Target, citrate pro-3S-lyase from Enterobacterales (possibly one domain of it): MFGNNVFTRVKRSENKKMAEIAHFLKENDLSVDTTVEVFITVSRDDRLIACGGIAGNIIKCVAISESVRGEGLALTIAIIPVGRR

Starting antibody Fv: VH: QVQLQESGPGLVKPSETLSLTCTVSGGSISNYFSSWIRQPPGKGLEWIGYIFNGKYPDYNPSLKSRVTISVDTAKNQFSLNLNSVTAADTAVYYCARETYEYDDGDYLVFYMDVWGQGTPVTVSS VL: DIVMTQSPLSLPVTPGEPASMSCRSSQSLLHPFGVNLLDWYLQKPGQSPQLLIYLASNRASGVSDRFSGSGSGTNFTLKISRVEAEDVGVYYCMQRLQLPITFGPGTKVDIK

This is the structural model for those sequences.
């Protein structure tokens, strides 16, 4: 399962990666929420297929590409913890 | 405190649809995994599926063709529909919700920590 | 599917003494971020399962420090430092690394 997927923690200061996340979220009718501190992204074959953001103790801005839904990526994103500090 | 309570008929005829509802009180179902698990009499636990954020369901492949999990945010409820039941679907059905917690290692993790009391369902002619 | 096995399936215990049980998975449960996605539940007679240990070694809120979890990869252990009568029930391990989420068959702990 994880051999084809690349998991990345993305800070808000990483402008290029944040632009990619914003585009992906827009494709899913979402936008980057200003309260999100950090994103976890999942890429397959250098394409972003899922992401989720952490705002305090809440996961927000969750998007999963239609082509990979039902594969359990929601479990993977929401289980992938991110540091608070 | 968050509490979960299953409701629905305890007896279902073969070939019909099993429909259960989990009512959440004292907390939200938004931004959580809302899960269904079952336990046949005298046997272990079997995960049925979840719906995350009201939007992203994942199901046990053994049940995927027959199962739907859905959310009613206005009623703070989530539901299980299992089609075409047989005697093999006789079990106690549990709903569960995960919570998120920061551990000492700078992780936000979730785990299934709130369970309903369970509702027995018998599939019988 | 990741197959979970537990041993022993039945564990008679004496109050005040330690107890130990194991869980094996057919594949490593180690997540790429370095945590093991293995949880332990206790189902007391007539009750719903309750979480004891998450991520192999972390006690859930309100769980006695008599319980400890350890292990990594494919081998995991739950220990009770001093068994009490309230510890009777079936102990399940569960993996949540990949779908389907799967439980072990349980270790039934009984007081003599």
């Amino acid at each position: 399962m994880f051999g084809n997927n690349v998991f990345t923690r993305v800070k808000r200061s990483e402008n290029k990666k944040m632009a990619e996340i914003a585009h992906f979220l827009k494709e899913n009718d979402l936008s980057v929420d200003t309260t999100v501190e950090v994103f976890i992204t999942v890429s397959r074959d250098d394409r972003l297929i899922a992401c989720g953001g952490i705002a305090g103790n809440i996961i927000k801005c969750v998007a999963i590409s239609e082509s990979v839904r039902g594969e359990g990526l929601a479990l993977t994103i929401a289980i992938i913890p991110v540091g608070r500090r | 405190q968050v509490q979960l309570q299953e409701s629905g008929p305890g007896l279902v005829k073969p070939s019909e649809t099993l429909s259960l509802t989990c009512t959440v009180s004292g907390g939200s179902i938004s931004n959580y995994f809302s899960s269904w698990i079952r336990q046949p009499p005298g046997k272990g636990l079997e995960w049925i599926g979840y719906i995350f954020n009201g939007k992203y369901p994942d199901y046990n492949p053994s049940l995927k063709s027959r199962v739907t999990i859905s959310v009613d945010t206005a009623k703070n409820q989530f539901s299980l529909n299992l089609n075409s039941v047989t005697a093999a679907d006789t079990a106690v059905y549990y709903c569960a919700r995960e919570t998120y917690e920061y551990d000492d290692g700078d992780y936000l993790v979730f785990y299934m920590d709130v369970w309903g009391q369970g509702t027995p369902v018998t599939v019988s002619s | 599917d990741i197959v979970m096995t537990q041993s022993p399936l039945s564990l008679p215990v004496t109050p005040g003494e330690p107890a130990s049980m194991s869980c094996r998975s057919s594949q490593s449960l180690l997540h790429p971020f370095g945590v093991n996605l293995l949880d332990w539940y206790l189902q007391k007679p007539g009750q719903s399962p309750q979480l004891l240990i998450y991520l192999a070694s972390n006690r859930a809120s309100g769980v006695s420090d008599r319980f400890s979890g350890s292990g990594s990869g494919t081998n995991f252990t739950l220990k009770i430092s001093r068994v009490e009568a309230e510890d009777v029930g079936v102990y399940y391990c569960m993996q949540r690394l990949q779908l389907p989420i799967t439980f072990g068959p349980g270790t039934k702990v009984d007081i003599k």

The site combines a largely nonpolar helical patch (A74, L75, A78, I79), strand residues including I54, I58 and I59, and loops around F2, V62, G72 and P81. Binder residues carry HC for heavy chain or LC for light chain, and unprefixed residues belong to the target. Numbering is sequential along each chain. All structures and outcomes here come from computation rather than experiment.

## Candidate 1

Problem: Could you say whether LC H31→N, in CDR-L1, is likely to hurt the interaction?

Solution: No, it is predicted to help. The histidine rests against F2 and I80. Asparagine keeps F2, gives up I80 and hydrogen-bonds to the I79 backbone, while nearby LC V35 gains P81. Removing the ring may let the loop settle better. This becomes the working design.

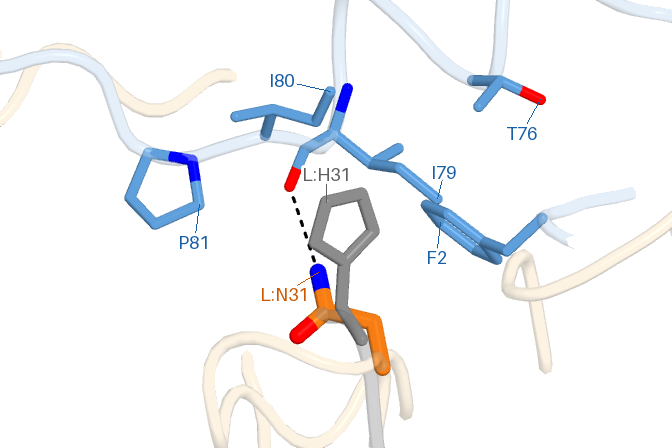
LC H31→N near F2, I79 and I80, with the old side chain gray, the new one orange and target residues blue. Each close-up shows one of several predicted models, with close polar atoms joined by dashes; some don't hold up in repeat predictions, and the text doesn't count them.

## Candidate 2

Problem: Up, down or flat: how do HC Y50→E and LC L99→S affect predicted binding?

Solution: Down. In CDR-H2, the tyrosine packs against L75 and hydrogen-bonds to its backbone, whereas glutamate only grazes it. In CDR-L3, serine loses leucine's hold on G72 and L75, and the pose shifts. Stripping nonpolar cover from L75 probably hurts, though the two effects cannot be separated.

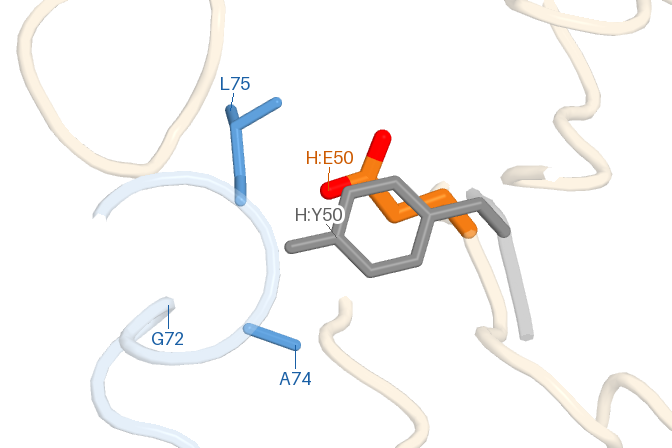
HC Y50→E beside G72, A74 and L75.

## Candidate 3

Problem: Tell me whether HC F110→Y, in CDR-H3, affects modelled binding.

Solution: It doesn't appear to. Phenylalanine lies against L75, A78 and I79, while tyrosine finds no lasting contact. Other CDR-H3 contacts rearrange, but they do not explain why the loss costs so little. The working design keeps phenylalanine.

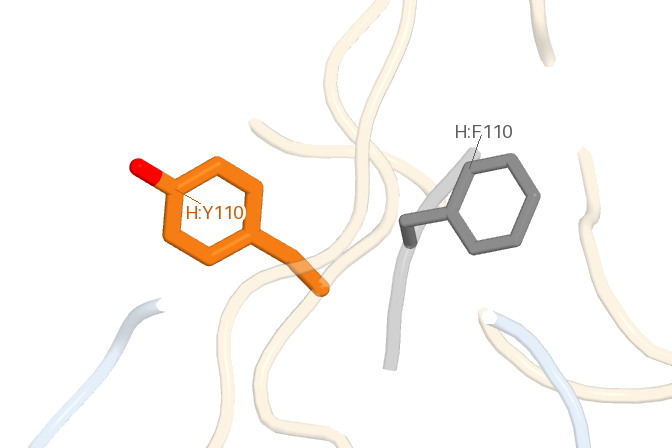
HC F110→Y, with the old binder laid onto the new pose and no target residue close enough to draw.

## Candidate 4

Problem: True or false: LC L97→V, in CDR-L3, would boost predicted affinity.

Solution: False; it stays about level. Both side chains merely brush M1, F2 and I79, so shortening this one probably sacrifices little. Leucine stays.

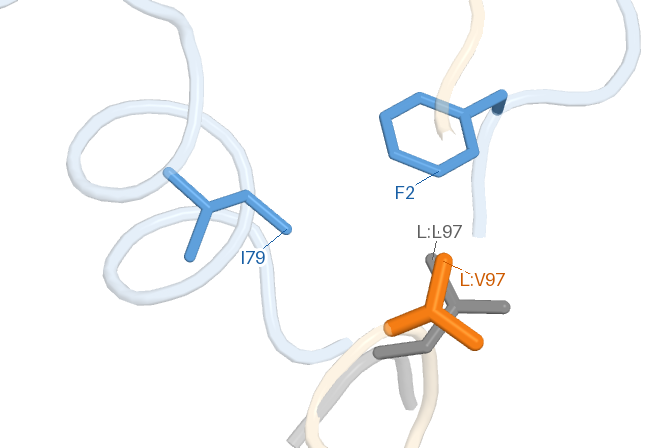
LC L97→V near F2 and I79.

## Candidate 5

Problem: Are HC G54→A and LC R96→Y likely to hurt the interaction?

Solution: No, together they should help. Neither glycine nor alanine at the CDR-H2 position touches the target steadily. In CDR-L3, arginine only skims L75 and I79, but tyrosine packs against I79. An aromatic ring plausibly suits that nonpolar surface better than a charge, although this pair cannot apportion the credit. Both substitutions join the working design.

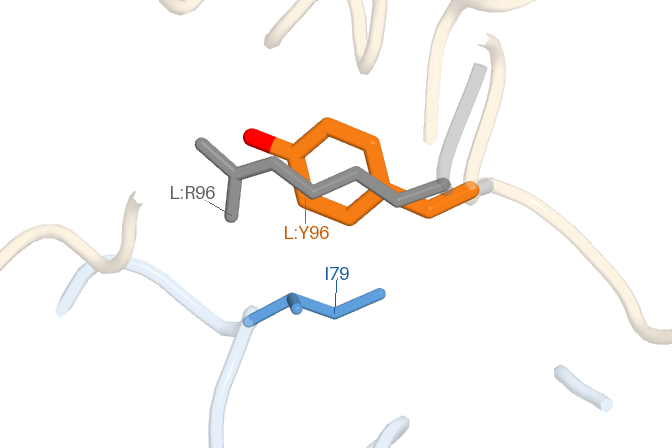
LC R96→Y beside I79.

## Candidate 6

Problem: Up, down or flat: what do HC F33→H and HC F52→S do to predicted binding?

Solution: Down, by a lot. In CDR-H1, HC F33 spans A74, L75 and A78, and histidine retains only A74. In CDR-H2, HC F52 covers V62 and A74, while serine hardly reaches A74. HC N53 gains contacts with I59 and V62, but these apparently cannot replace two nonpolar rings.

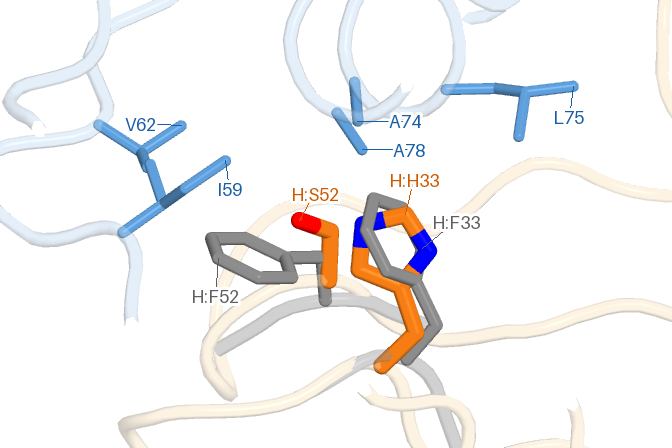
HC F33→H and HC F52→S among V62, A74, L75 and A78.

## Candidate 7

Problem: Tell me whether HC Y32→R and HC Y50→R affect modelled binding.

Solution: They seem to: it weakens sharply. In CDR-H1, HC R32 loses the tyrosine's packing on I58. HC R50 still lies against L75, but brings a charge to a greasy patch, and HC F33 loses A78. Either arginine, or both, could be responsible.

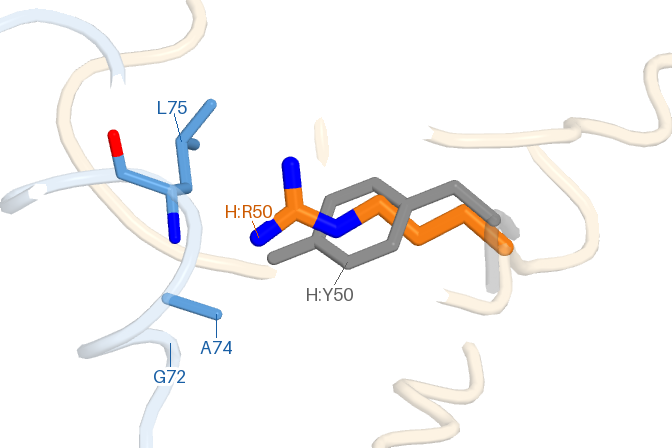
HC Y50→R beside G72, A74 and L75.

## Candidate 8

Problem: True or false: LC N31→K would raise predicted affinity.

Solution: False; it is about unchanged. In the current working design, the asparagine's only steady contact is F2. Lysine loses it, as does neighboring LC P32. The earlier gain may therefore owe more to removing histidine than to any particular asparagine contact. Asparagine stays.

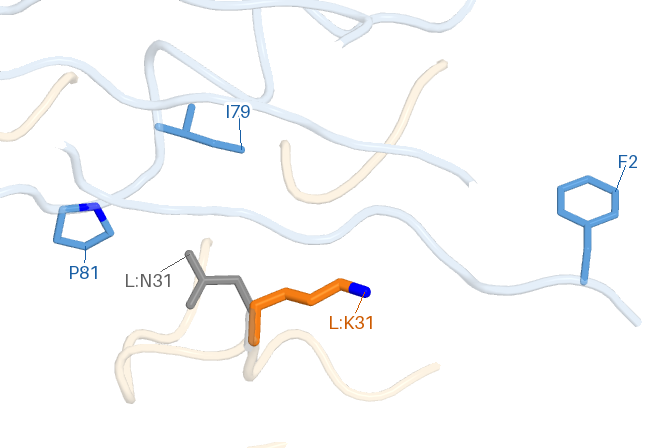
LC N31→K near F2, I79 and P81.

## Candidate 9

Problem: Could you say whether LC Y96→V is likely to hurt the interaction?

Solution: Yes, it likely does. Tyrosine packs against I79, whereas valine makes only glancing contact with L75 and I79. Nonpolar character alone seems insufficient without the ring's reach and breadth. This supports a role for tyrosine in candidate 5, while leaving the contribution of HC A54 unknown.

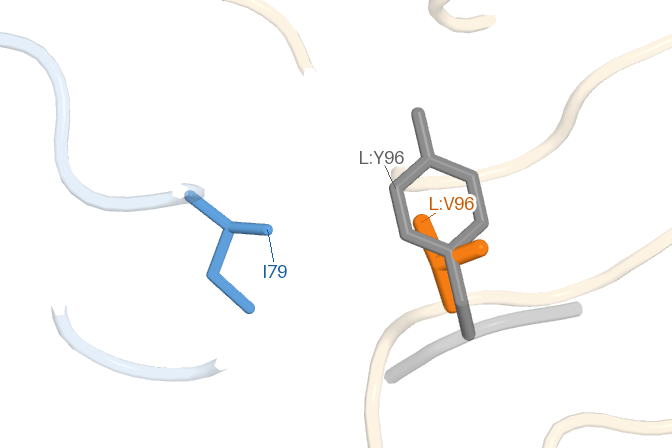
LC Y96→V beside I79.

## Candidate 10

Problem: Up, down or flat: where do HC L108→M and LC L99→S take predicted binding?

Solution: Down. In CDR-H3, leucine sits against I54 and N57. Methionine trades these for P81 and a backbone-to-backbone hydrogen bond with G83. LC S99 loosens the contact with G72, and HC D58 loses its hydrogen bond there, as in candidate 2. That repetition casts suspicion on the serine without isolating it.

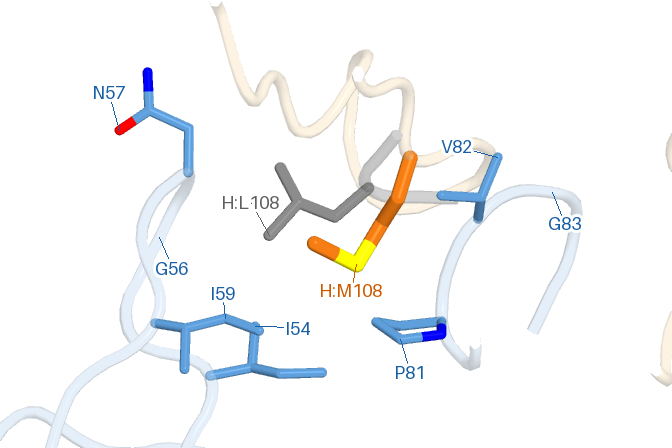
HC L108→M among I54, N57, P81 and G83.

## Candidate 11

Problem: Tell me whether HC N31→L and LC L37→K affect modelled binding.

Solution: They seem to: it becomes much weaker. In CDR-H1, leucine keeps asparagine's contacts with I58 and K60. In CDR-L1, lysine preserves the packing on I79 and adds a hydrogen bond to its backbone. These contacts do not explain the drop. Burying a charge beside I79 is one possible cost, but neither substitution is tested alone.

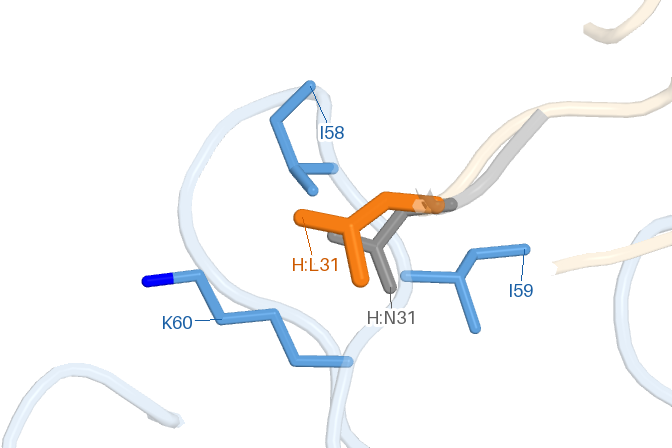
HC N31→L beside I58, I59 and K60.

## Candidate 12

Problem: True or false: HC F33→Y would boost predicted affinity.

Solution: False; it falls steeply. Tyrosine keeps phenylalanine's contacts with A74, L75 and A78 and even hydrogen-bonds to the A74 backbone, so lost packing is not the explanation. The hydroxyl may crowd the helix or be costly to remove from water. A dislike of polar groups here would also fit the histidine in candidate 6.

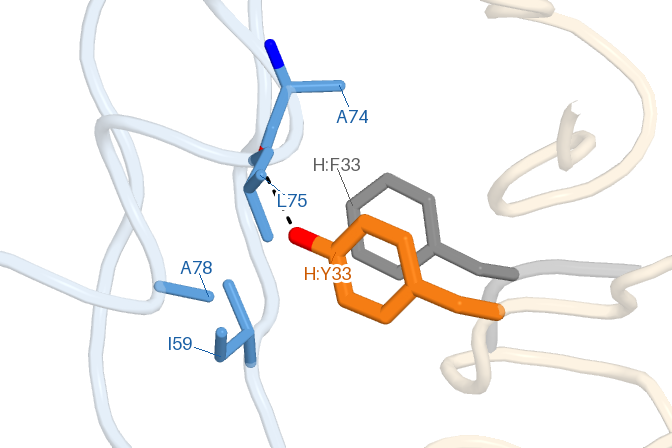
HC F33→Y against A74, L75 and A78.

## Candidate 13

Problem: Is LC P32→V, in CDR-L1, likely to hurt the interaction?

Solution: No, it probably stays about the same. Proline touches F2, while valine has no stable partner, and LC L97 also lets go of F2. As in candidate 8, this contact looks dispensable. The working design retains proline.

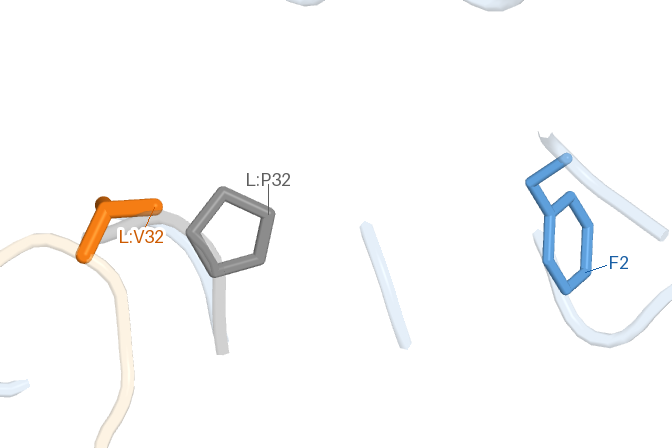
LC P32→V near F2.

## Candidate 14

Problem: Up, down or flat: how does HC Y102→R, in CDR-H3, affect predicted binding?

Solution: Flat. Tyrosine packs against G56, N57 and R84 and hydrogen-bonds to the G56 backbone. Arginine keeps both G56 interactions and exchanges the others for a salt bridge with E37. The charge pair may simply offset the lost packing. Tyrosine stays.

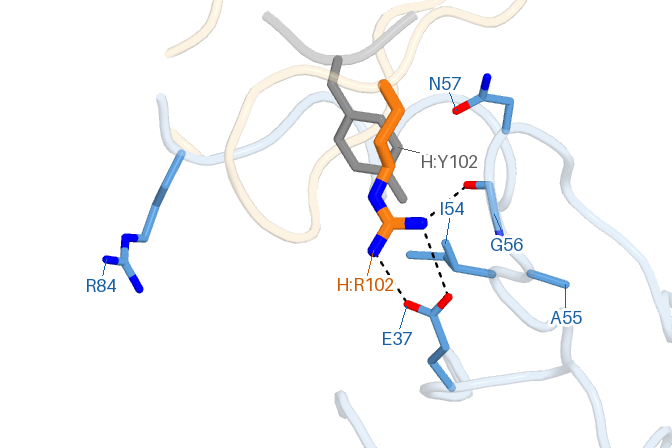
HC Y102→R near E37, G56, N57 and R84.

## Candidate 15

Problem: Tell me whether HC Y50→L affects modelled binding.

Solution: It seems to: binding weakens. Tyrosine presses against L75, which leucine scarcely reaches. This single substitution suggests that avoiding charge is not enough here. A broad, uncharged ring may be what matters, which also fits the paired glutamate and arginine results.

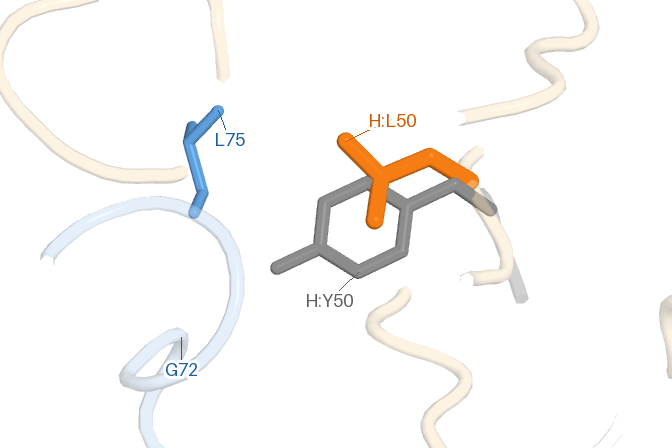
HC Y50→L beside G72 and L75.

## Candidate 16

Problem: True or false: HC F52→V with LC L97→F would improve predicted affinity.

Solution: False; it drops heavily. HC V52 keeps A74 but loses V62, and LC F97 gives up leucine's contact with F2. Since F2 contacts are lost cheaply in other candidates, the missing HC ring is the likelier cause, although a bulky LC F97 could also contribute.

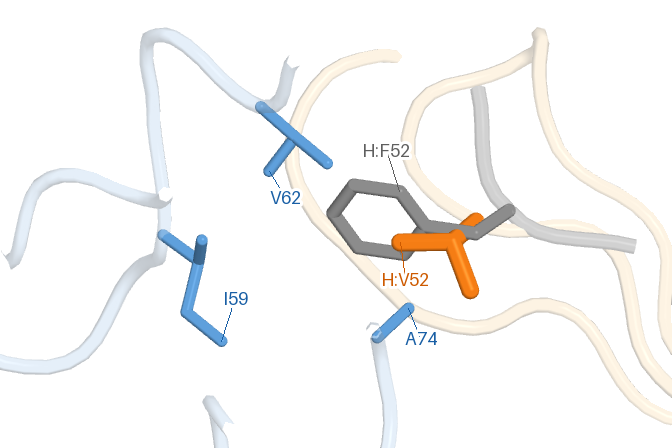
HC F52→V near I59, V62 and A74.

## Candidate 17

Problem: Could you say whether HC Y102→E is likely to hurt the interaction?

Solution: No, little change is expected. Glutamate still touches G56, but loses tyrosine's hydrogen bond and its packing on N57 and R84, and sits near the like-charged E37. Since either charge is tolerated, this position probably contributes little that is specific. Tyrosine is kept.

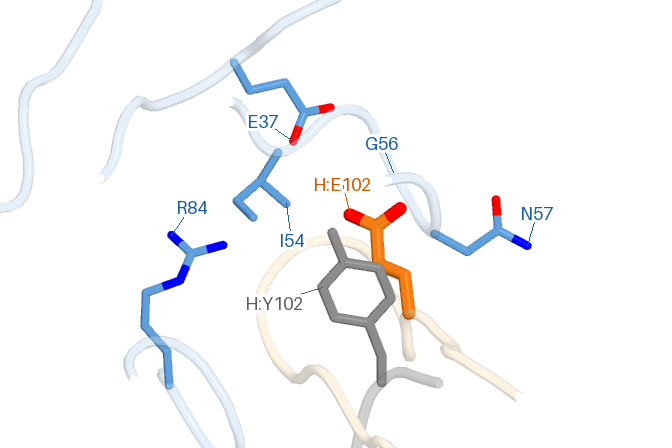
HC Y102→E near E37, G56, N57 and R84.

## The final design

The best design overall is candidate 5, carrying LC H31→N, HC G54→A and LC R96→Y. Its predicted binding is far better than that of the starting design, and its modelled interface is moderately confident.

Final sequences: VH: QVQLQESGPGLVKPSETLSLTCTVSGGSISNYFSSWIRQPPGKGLEWIGYIFNAKYPDYNPSLKSRVTISVDTAKNQFSLNLNSVTAADTAVYYCARETYEYDDGDYLVFYMDVWGQGTPVTVSS VL: DIVMTQSPLSLPVTPGEPASMSCRSSQSLLNPFGVNLLDWYLQKPGQSPQLLIYLASNRASGVSDRFSGSGSGTNFTLKISRVEAEDVGVYYCMQYLQLPITFGPGTKVDIK

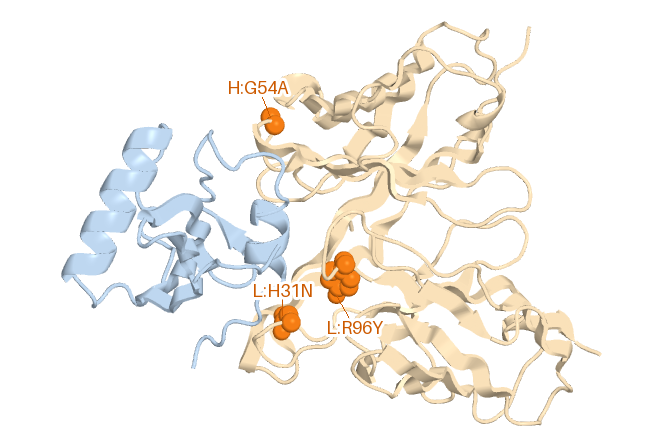
The whole final complex, with the target pale blue, the binder pale orange and side chains that differ from the start as orange spheres.

## What this target wants

The predictions favor aromatic cover over the helix from A74 to I79. Single substitutions give the clearest support for phenylalanine at HC 33, tyrosine at HC 50 against L75, and tyrosine at LC 96 against I79. Paired substitutions suggest, less firmly, keeping HC F52 over V62 and A74, HC Y32 and HC N31 on I58, HC L108 by I54, LC L37 on I79 and LC L99 by G72.

At LC 31, the predictions prefer asparagine to histidine, with lysine doing about as well. Contacts with F2 seem to matter little, HC 102 accepts either charge, and HC 110 tolerates tyrosine.

The models argue against shrinking the rings at HC 50 and LC 96, adding a hydroxyl at HC 33 and, more tentatively, placing charges against L75 or I79. An extra hydrogen bond or salt bridge does not by itself improve predicted binding to this target.